A phenylalanine, presented on a helix near a loop bearing two histidines, was the most distinctive residue of the site addressed on this bacterial response regulatory domain-containing protein. The binder was a 126-residue nanobody, numbered sequentially along its chain rather than by an antibody scheme. All structures were modelled, so every effect on binding was a prediction and not a measurement.

Target sequence: MLVEDDRSIRRYLEVILQRAGYSVITAADGLEAMKAALASRIDAVVTDAIMPHLNGYELCRFLRHHPKFASLPVVLLSGLEHAQAASATDRADIYLSKPVRPDELTNCLARLLLKAA

Starting nanobody: EVQLQASGGGLVQAGGSLRLSCAASGRISSDSITAWFRQAPGKEREFVTAILLINGVTSYTDSVKGRFTISRDNAKNTVYLEMNSLKPEDTAVYYCATIALIPNDGDRPYTAEDYWGQGTQVTVSS

In silico complex, binder last:
Amino acid sequence: MLVEDDRSIRRYLEVILQRAGYSVITAADGLEAMKAALASRIDAVVTDAIMPHLNGYELCRFLRHHPKFASLPVVLLSGLEHAQAASATDRADIYLSKPVRPDELTNCLARLLLKAA
Amino acid sequence: EVQLQASGGGLVQAGGSLRLSCAASGRISSDSITAWFRQAPGKEREFVTAILLINGVTSYTDSVKGRFTISRDNAKNTVYLEMNSLKPEDTAVYYCATIALIPNDGDRPYTAEDYWGQGTQVTVSS
């Protein structure tokens, strides 16, 4: 699942993931993302840190505390200056700096999905 | 079908307190998220707080942290918003919403639906 509020960035990242062979579900904010995760089978989440409603940090916290999603692979796309220290249980698996490189994103997802398999 | 009823709004002086309730009728899965939003006149609706019903994990927008507390009573299907140290900037219509899982027939996964309550007016005078 790809969570990004900017339509142009969302389409760019969606194309990258589709070219890498992933089936992509998109959401524009953290509440839409939780709705999609509850209604669909999700193998990993790529989320922007800054977005309306539930932001990416809060989305990750909710996923980690949800019994169904506690071990769901999460990649958070952030500026290093905006990274917040959270409790160890609230952390994403990987934090990537913006702008996101295609190979960086697909390589980290491949590693996380092999580890979760 | 789920219906939400928000209540408890009113007029208070700055520094005062109010407690809002969001009562649900019908089945709400414990996997559901209930959130409060507010809309001031001439502004867009903004997120205030949310709670994950299964374990009570909460999130708050920065402007209300330390002043507002969201809680739930799953036995009563009710979510509460306790608002303390109210400011004139908190004046808005407050809405509750729930993202609920609805069981599908057969082997299908759950369906997720958005349910919104009617707003309740909160007015904070200086």
């Amino acid at each position: 699942m790809l969570v990004e509020d900017d339509r142009s960035i969302r389409r760019y990242l969606e194309v990258i993931l589709q070219r890498a062979g992933y089936s992509v579900i998109t959401a524009a904010d953290g509440l839409e993302a939780m709705k999609a995760a509850l209604a669909s089978r999700i193998d990993a989440v790529v989320t922007d840190a800054i977005m309306p409603h539930l932001n990416g940090y809060e989305l990750c916290r909710f996923l980690r505390h949800h019994p169904k999603f506690a071990s769901l692979p999460v990649v958070l796309l952030s500026g290093l200056e905006h990274a917040q220290a959270a409790s160890a249980t609230d952390r994403a698996d990987i934090y990537l700096s913006k702008p996101v490189r295609p190979d960086e994103l697909t390589n980290c997802l491949a590693r996380l999905l092999l580890k979760a398999a | 079908e789920v219906q939400l009823q928000a209540s408890g709004g009113g007029l208070v002086q700055a520094g005062g307190s109010l407690r809002l309730s969001c009562a649900a009728s019908g089945r709400i899965s414990s996997d559901s998220i209930t959130a409060w939003f507010r809309q001031a006149p001439g502004k867009e609706r903004e997120f205030v707080t949310a709670i994950l019903l299964i374990n009570g994990v909460t999130s708050y927008t920065d402007s209300v942290k330390g002043r507002f507390t969201i809680s739930r009573d799953n036995a009563k299907n009710t979510v509460y918003l306790e608002m303390n140290s109210l400011k004139p900037e908190d004046t808005a219509v407050y809405y509750c919403a729930t993202i609920a899982l609805i069981p599908n027939d057969g082997d299908r996964p759950y369906t997720a639906e958005d349910y919104w309550g009617q707003g309740t007016q909160v007015t904070v005078s200086s």

Initially, the binder's CDR2 lay against target Phe62, His65, His66 and Pro67, and CDR1 reached Met34, Phe62 and His66. CDR3 met target Leu31, Lys35 and Leu38, while two framework phenylalanines covered Leu31, His53 and Leu54. Each mutant was made from, and compared with, the best design so far, termed the incumbent.

## L52E/E113K

For the L52E/E113K mutant, predicted affinity declined sharply. Leu52 in CDR2 had rested on target Phe62 and His66, whereas Glu113 in CDR3 only grazed Lys35. No reliable complex emerged. Burying a charge at position 52 was a plausible cause, but the two effects could not be separated.

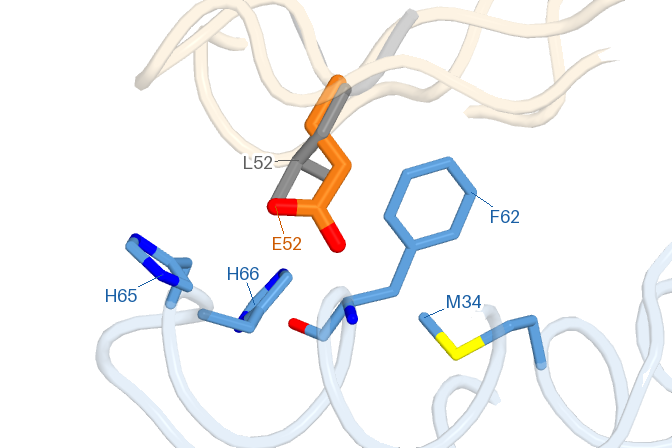
L52E is shown near target Phe62, His65 and His66, with the old side chain gray, the new one orange and target residues blue. Here and below, any dashes link polar atoms that lie close in one sampled model; the text counts only contacts that most of the models share.

## D31Q

When introduced into this binder, D31Q had no appreciable effect on predicted binding. Like aspartate, glutamine at this CDR1 position lay against target His66. It added a backbone hydrogen bond to that residue without evident benefit, and Asp31 was retained.

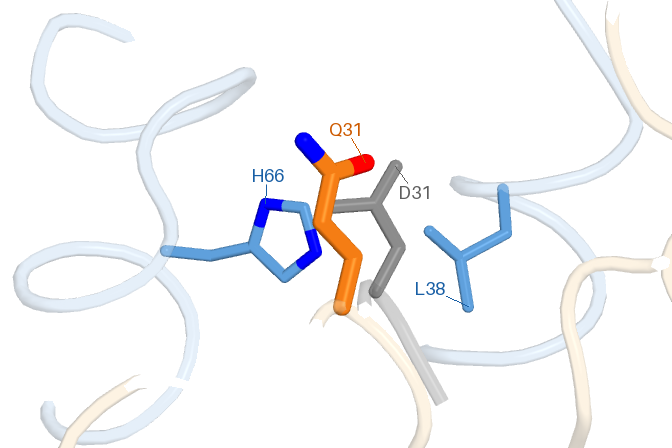
D31Q is shown with target Leu38 and His66.

## S59P/A112D

The computed effect of S59P/A112D on affinity was severely detrimental. Ser59 in CDR2 had hydrogen-bonded to target Glu58 and touched Phe62, while Ala112 in CDR3 met Lys35. The mutant could not be placed with confidence. Proline removed the hydroxyl and may have distorted the backbone, although the aspartate could also have contributed.

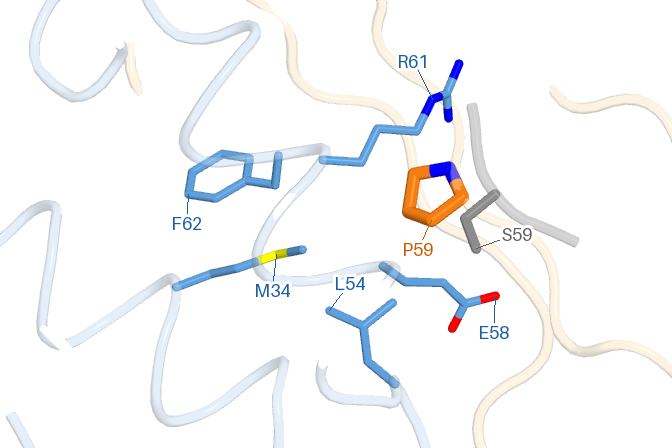
S59P is shown with target Glu58, Arg61 and Phe62.

## I33F

For I33F, the model expected binding to rise, and this mutant became the incumbent. Ile33 in CDR1 had contacted target Met34 and Phe62; phenylalanine kept both and reached Leu31, suggesting that the larger ring filled this hydrophobic patch more completely. Elsewhere, binder Asp31, Leu52 and Ile99 gained contacts with target Lys68, His65 and Met34, respectively, while framework Phe37 lost Leu31.

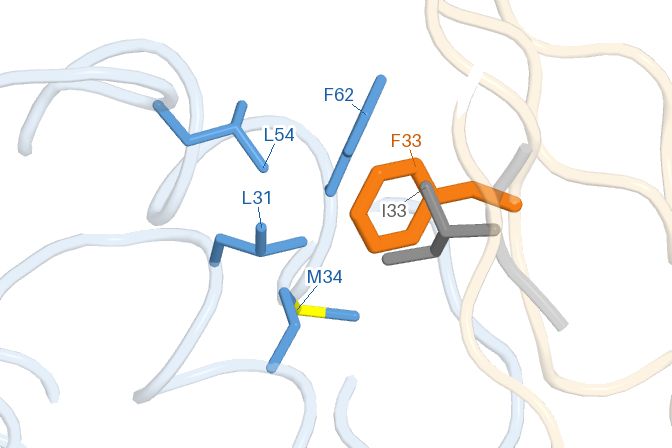
I33F is shown with target Leu31, Met34, Leu54 and Phe62.

## L52E

The binding prediction for L52E alone was a loss. The CDR2 glutamate still met target Phe62 and His66 but gave up His65, and several contacts shifted elsewhere. A carboxylate is costly to strip of water and probably suited this aromatic surface less well than leucine.

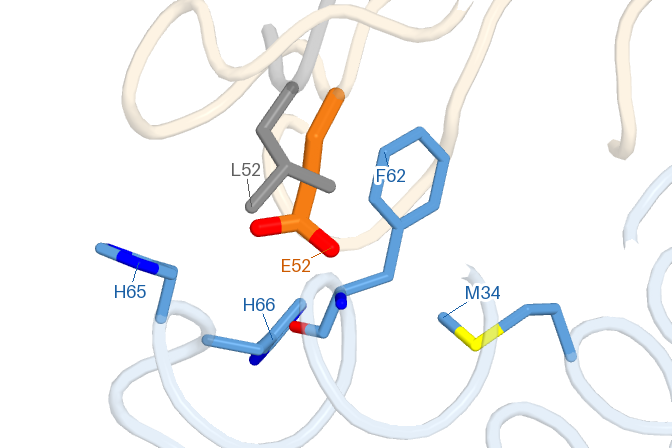
L52E is shown with target Met34, Phe62, His65 and His66.

## D114N

Predicted affinity for the D114N mutant stayed about the same, and the incumbent stood. Asp114 in CDR3 had formed a salt bridge with target Lys35; asparagine instead touched Leu31 and hydrogen-bonded to Glu32. The new interactions apparently compensated for the old.

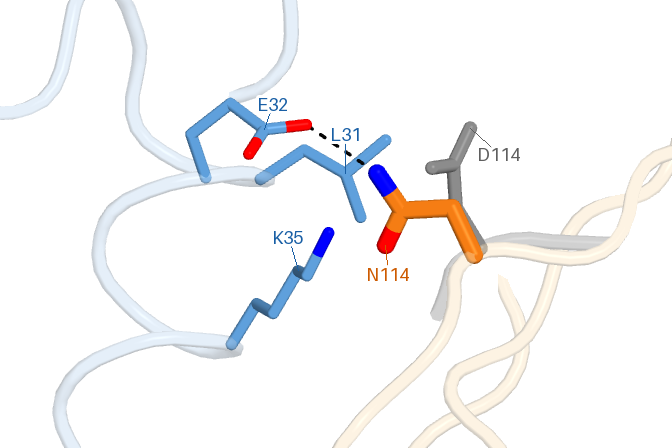
D114N is shown with target Leu31, Glu32 and Lys35.

## D31G/S59G

For the D31G/S59G mutant, modelled affinity declined. Gly31 in CDR1 kept the backbone hydrogen bond to target His66 but lost the aspartate's packing and its salt bridge to Lys68. Gly59 in CDR2 scarcely reached target Phe62, on which serine had rested. Lost contacts or greater flexibility at either position could have been responsible.

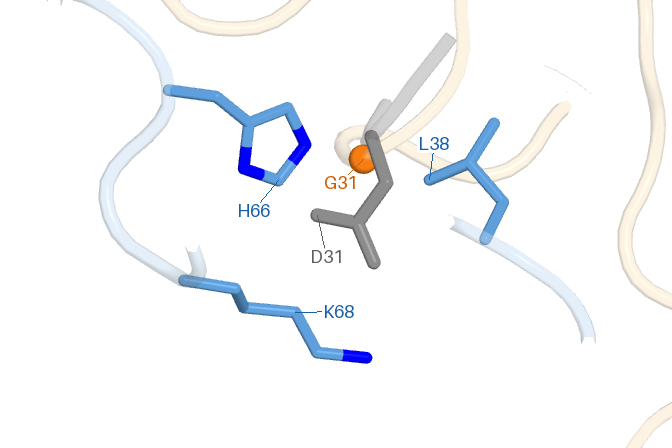
D31G is shown with target Leu38, His66 and Lys68.

## I54E

Introduced into the incumbent, I54E greatly impaired predicted binding. Ile54 in CDR2 had sat against target Pro67, and the mutant yielded no dependable pose. The nonpolar proline ring presumably offered a carboxylate nothing to replace that hydrophobic contact.

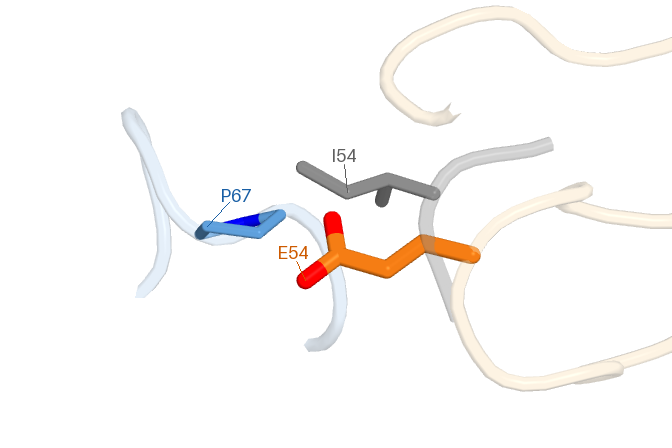
I54E is shown with target Pro67.

## T58E/S59H

Essentially no effect on affinity was expected from T58E/S59H, and it was not retained. In CDR2, position 58 lost its backbone hydrogen bond to target Arg61, while His59 extended beyond Phe62 to Arg61 and His65. These changes, together with rearranged contacts elsewhere, may have cancelled out.

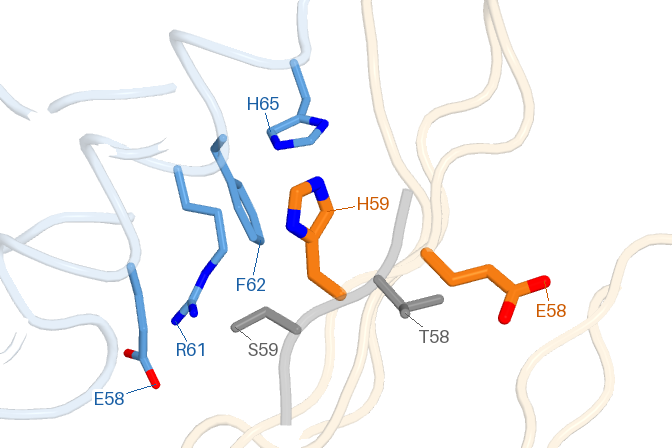
T58E/S59H is shown with target Glu58, Arg61, Phe62 and His65.

## S32G/D114F

For S32G/D114F, the model expected stronger binding, and both substitutions entered the incumbent. Phe114 in CDR3 gave up the salt bridge to target Lys35 but lay across Leu31, Glu32 and Lys35, and both framework phenylalanines gained contact with Leu31. Binder position 32 in CDR1 only brushed target Leu38 before and after. Broader nonpolar packing was a likely explanation, although neither substitution was tested alone.

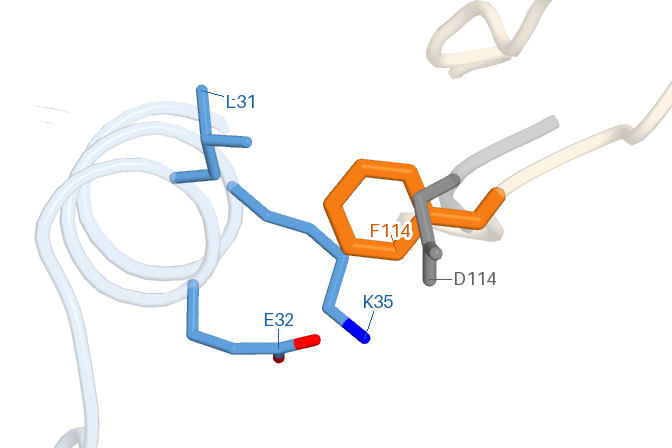
D114F is shown with target Leu31, Glu32 and Lys35.

## G32S/T58A

The predicted result for G32S/T58A was a gain in binding, so the incumbent recovered Ser32 and acquired Ala58. Local contacts did not explain this: the CDR1 serine remained marginal to target Leu38, and the CDR2 alanine kept the backbone hydrogen bond to Arg61. New contacts of binder Phe33 with target Leu38, and of binder Leu52 with His65 and His66, suggested an indirect adjustment of the fit.

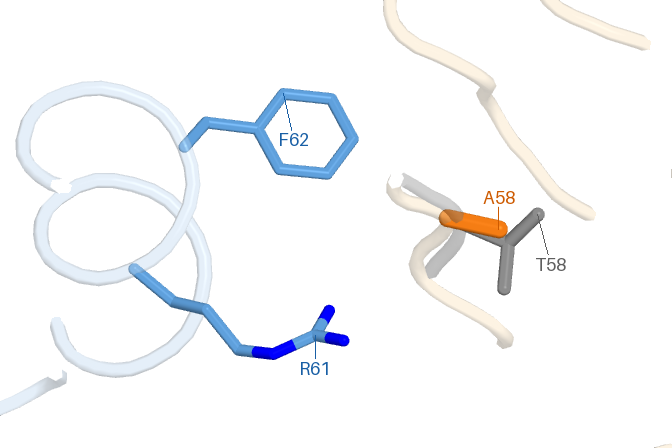
T58A is shown with target Arg61 and Phe62.

## F33R/F114I

Predicted affinity for the F33R/F114I mutant went down steeply. Binder Phe33 had covered target Leu31, Met34 and Leu38, and binder Phe114 had covered Leu31 and Lys35. With both rings gone, no convincing complex was obtained. Arginine was probably ill suited to the hydrophobic patch, but its share of the loss was unresolved.

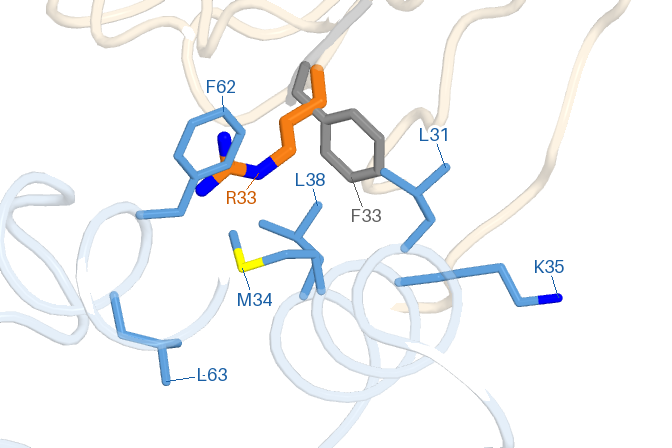
F33R is laid onto the earlier design's pose, near target Leu31, Met34, Leu38 and Phe62.

## V57W

For the V57W mutant, computed affinity declined. The CDR2 tryptophan kept valine's contacts with target Phe62 and His65, reached Arg61 and hydrogen-bonded to His65. However, binder Ala58 and Ser59 lost their hydrogen bonds to target Arg61 and Glu58, suggesting that the bulky ring displaced its neighbours.

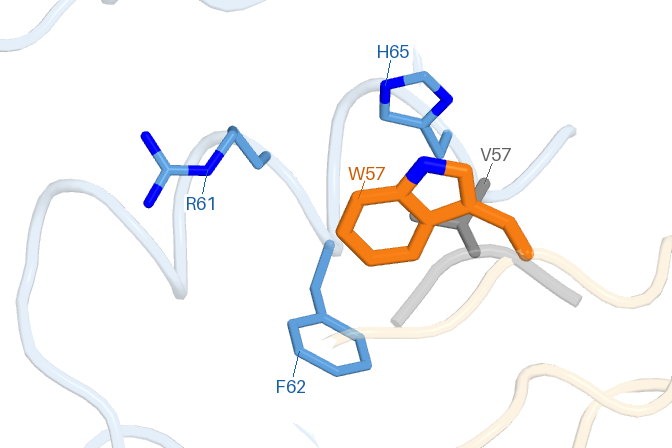
V57W is shown with target Arg61, Phe62 and His65.

## S59F/Y110L

When introduced together, S59F/Y110L impaired predicted binding. Phe59 in CDR2 reached target Arg61 but could not reproduce serine's hydrogen bond to Glu58, and binder Ala50 and Val57 lost contact with target Phe62. Position 110 in CDR3 stayed at the fringe of target Ala39. Crowding in CDR2 was plausible, though a contribution from Y110L could not be excluded.

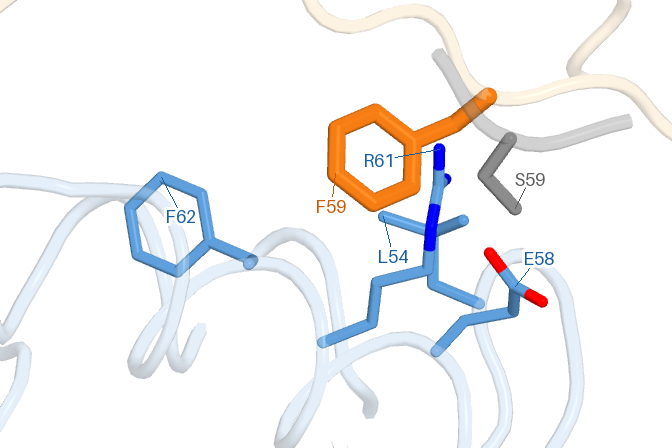
S59F is shown with target Leu54, Glu58, Arg61 and Phe62.

## I99V

The model's binding call for I99V was a gain, and the mutant replaced the incumbent. Ile99 in CDR3 had touched target Lys35 and Leu38, whereas valine, shorter by one carbon, touched only Lys35. The contacts did not account for the improvement, though relief of slight crowding was conceivable.

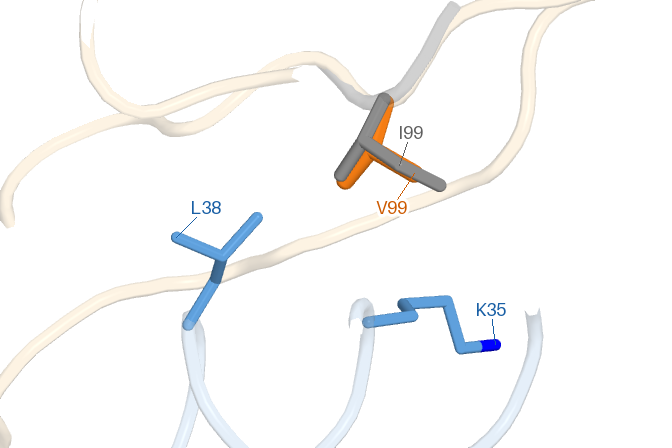
I99V is shown with target Lys35 and Leu38.

## F33L/L101V

For F33L/L101V, binding was expected to fall. Leu33 in CDR1 kept target Met34 but no longer reached Leu31 or Leu38, while Val101 in CDR3 preserved its contact with Leu38. Framework Phe37 also lost target His53. Reduced coverage of the hydrophobic patch fitted the result, although either substitution might have contributed.

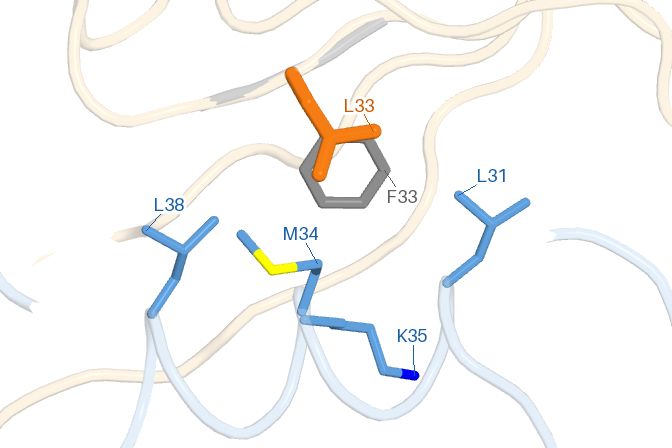
F33L is shown with target Leu31, Met34, Lys35 and Leu38.

## I54R

Predicted affinity for the I54R mutant went down. The CDR2 arginine still lay against target Pro67, so contacts alone gave no explanation. Since glutamate had also fared poorly here, the position appeared to prefer a nonpolar side chain to either charge.

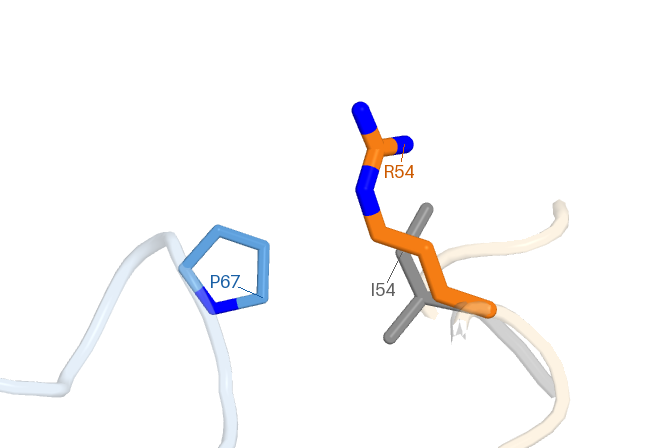
I54R is shown with target Pro67.

## The resulting design

The best design overall carried I33F/T58A/I99V/D114F. It had a confidently modelled interface and was predicted to bind far better than the starting nanobody.

Final sequence: EVQLQASGGGLVQAGGSLRLSCAASGRISSDSFTAWFRQAPGKEREFVTAILLINGVASYTDSVKGRFTISRDNAKNTVYLEMNSLKPEDTAVYYCATVALIPNDGDRPYTAEFYWGQGTQVTVSS

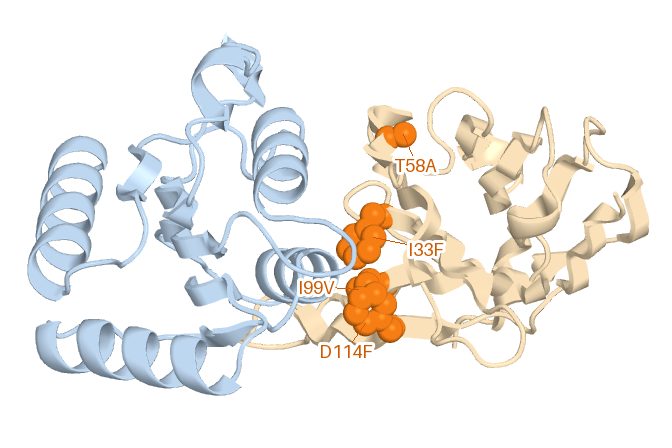
The whole final complex is shown with the target pale blue, the binder pale orange and the side chains that differ from the start as orange spheres.

The predictions favoured broad nonpolar coverage of the target helix bearing Leu31, Met34, Lys35 and Leu38. The binder supplied this through phenylalanines at 33 and 114, a compact valine at 99 and leucine at 101, with positions 33 and 99 supported by single substitutions. The salt bridge to target Lys35 appeared replaceable.

Around target Phe62 and the adjoining loop, the predictions favoured aliphatic side chains of moderate size at binder positions 52, 54 and 57. The best design also retained polar links from binder Asp31 to target His66 and Lys68, from Ser59 to target Glu58, and from the Ala58 backbone to target Arg61, although histidine at 59 was tolerated alongside T58E. The models argued against glutamate at 52, either charge at 54 and tryptophan at 57. On the weaker evidence of paired substitutions, they also disfavoured arginine or leucine at 33, glycine at 31, and proline, glycine or phenylalanine at 59.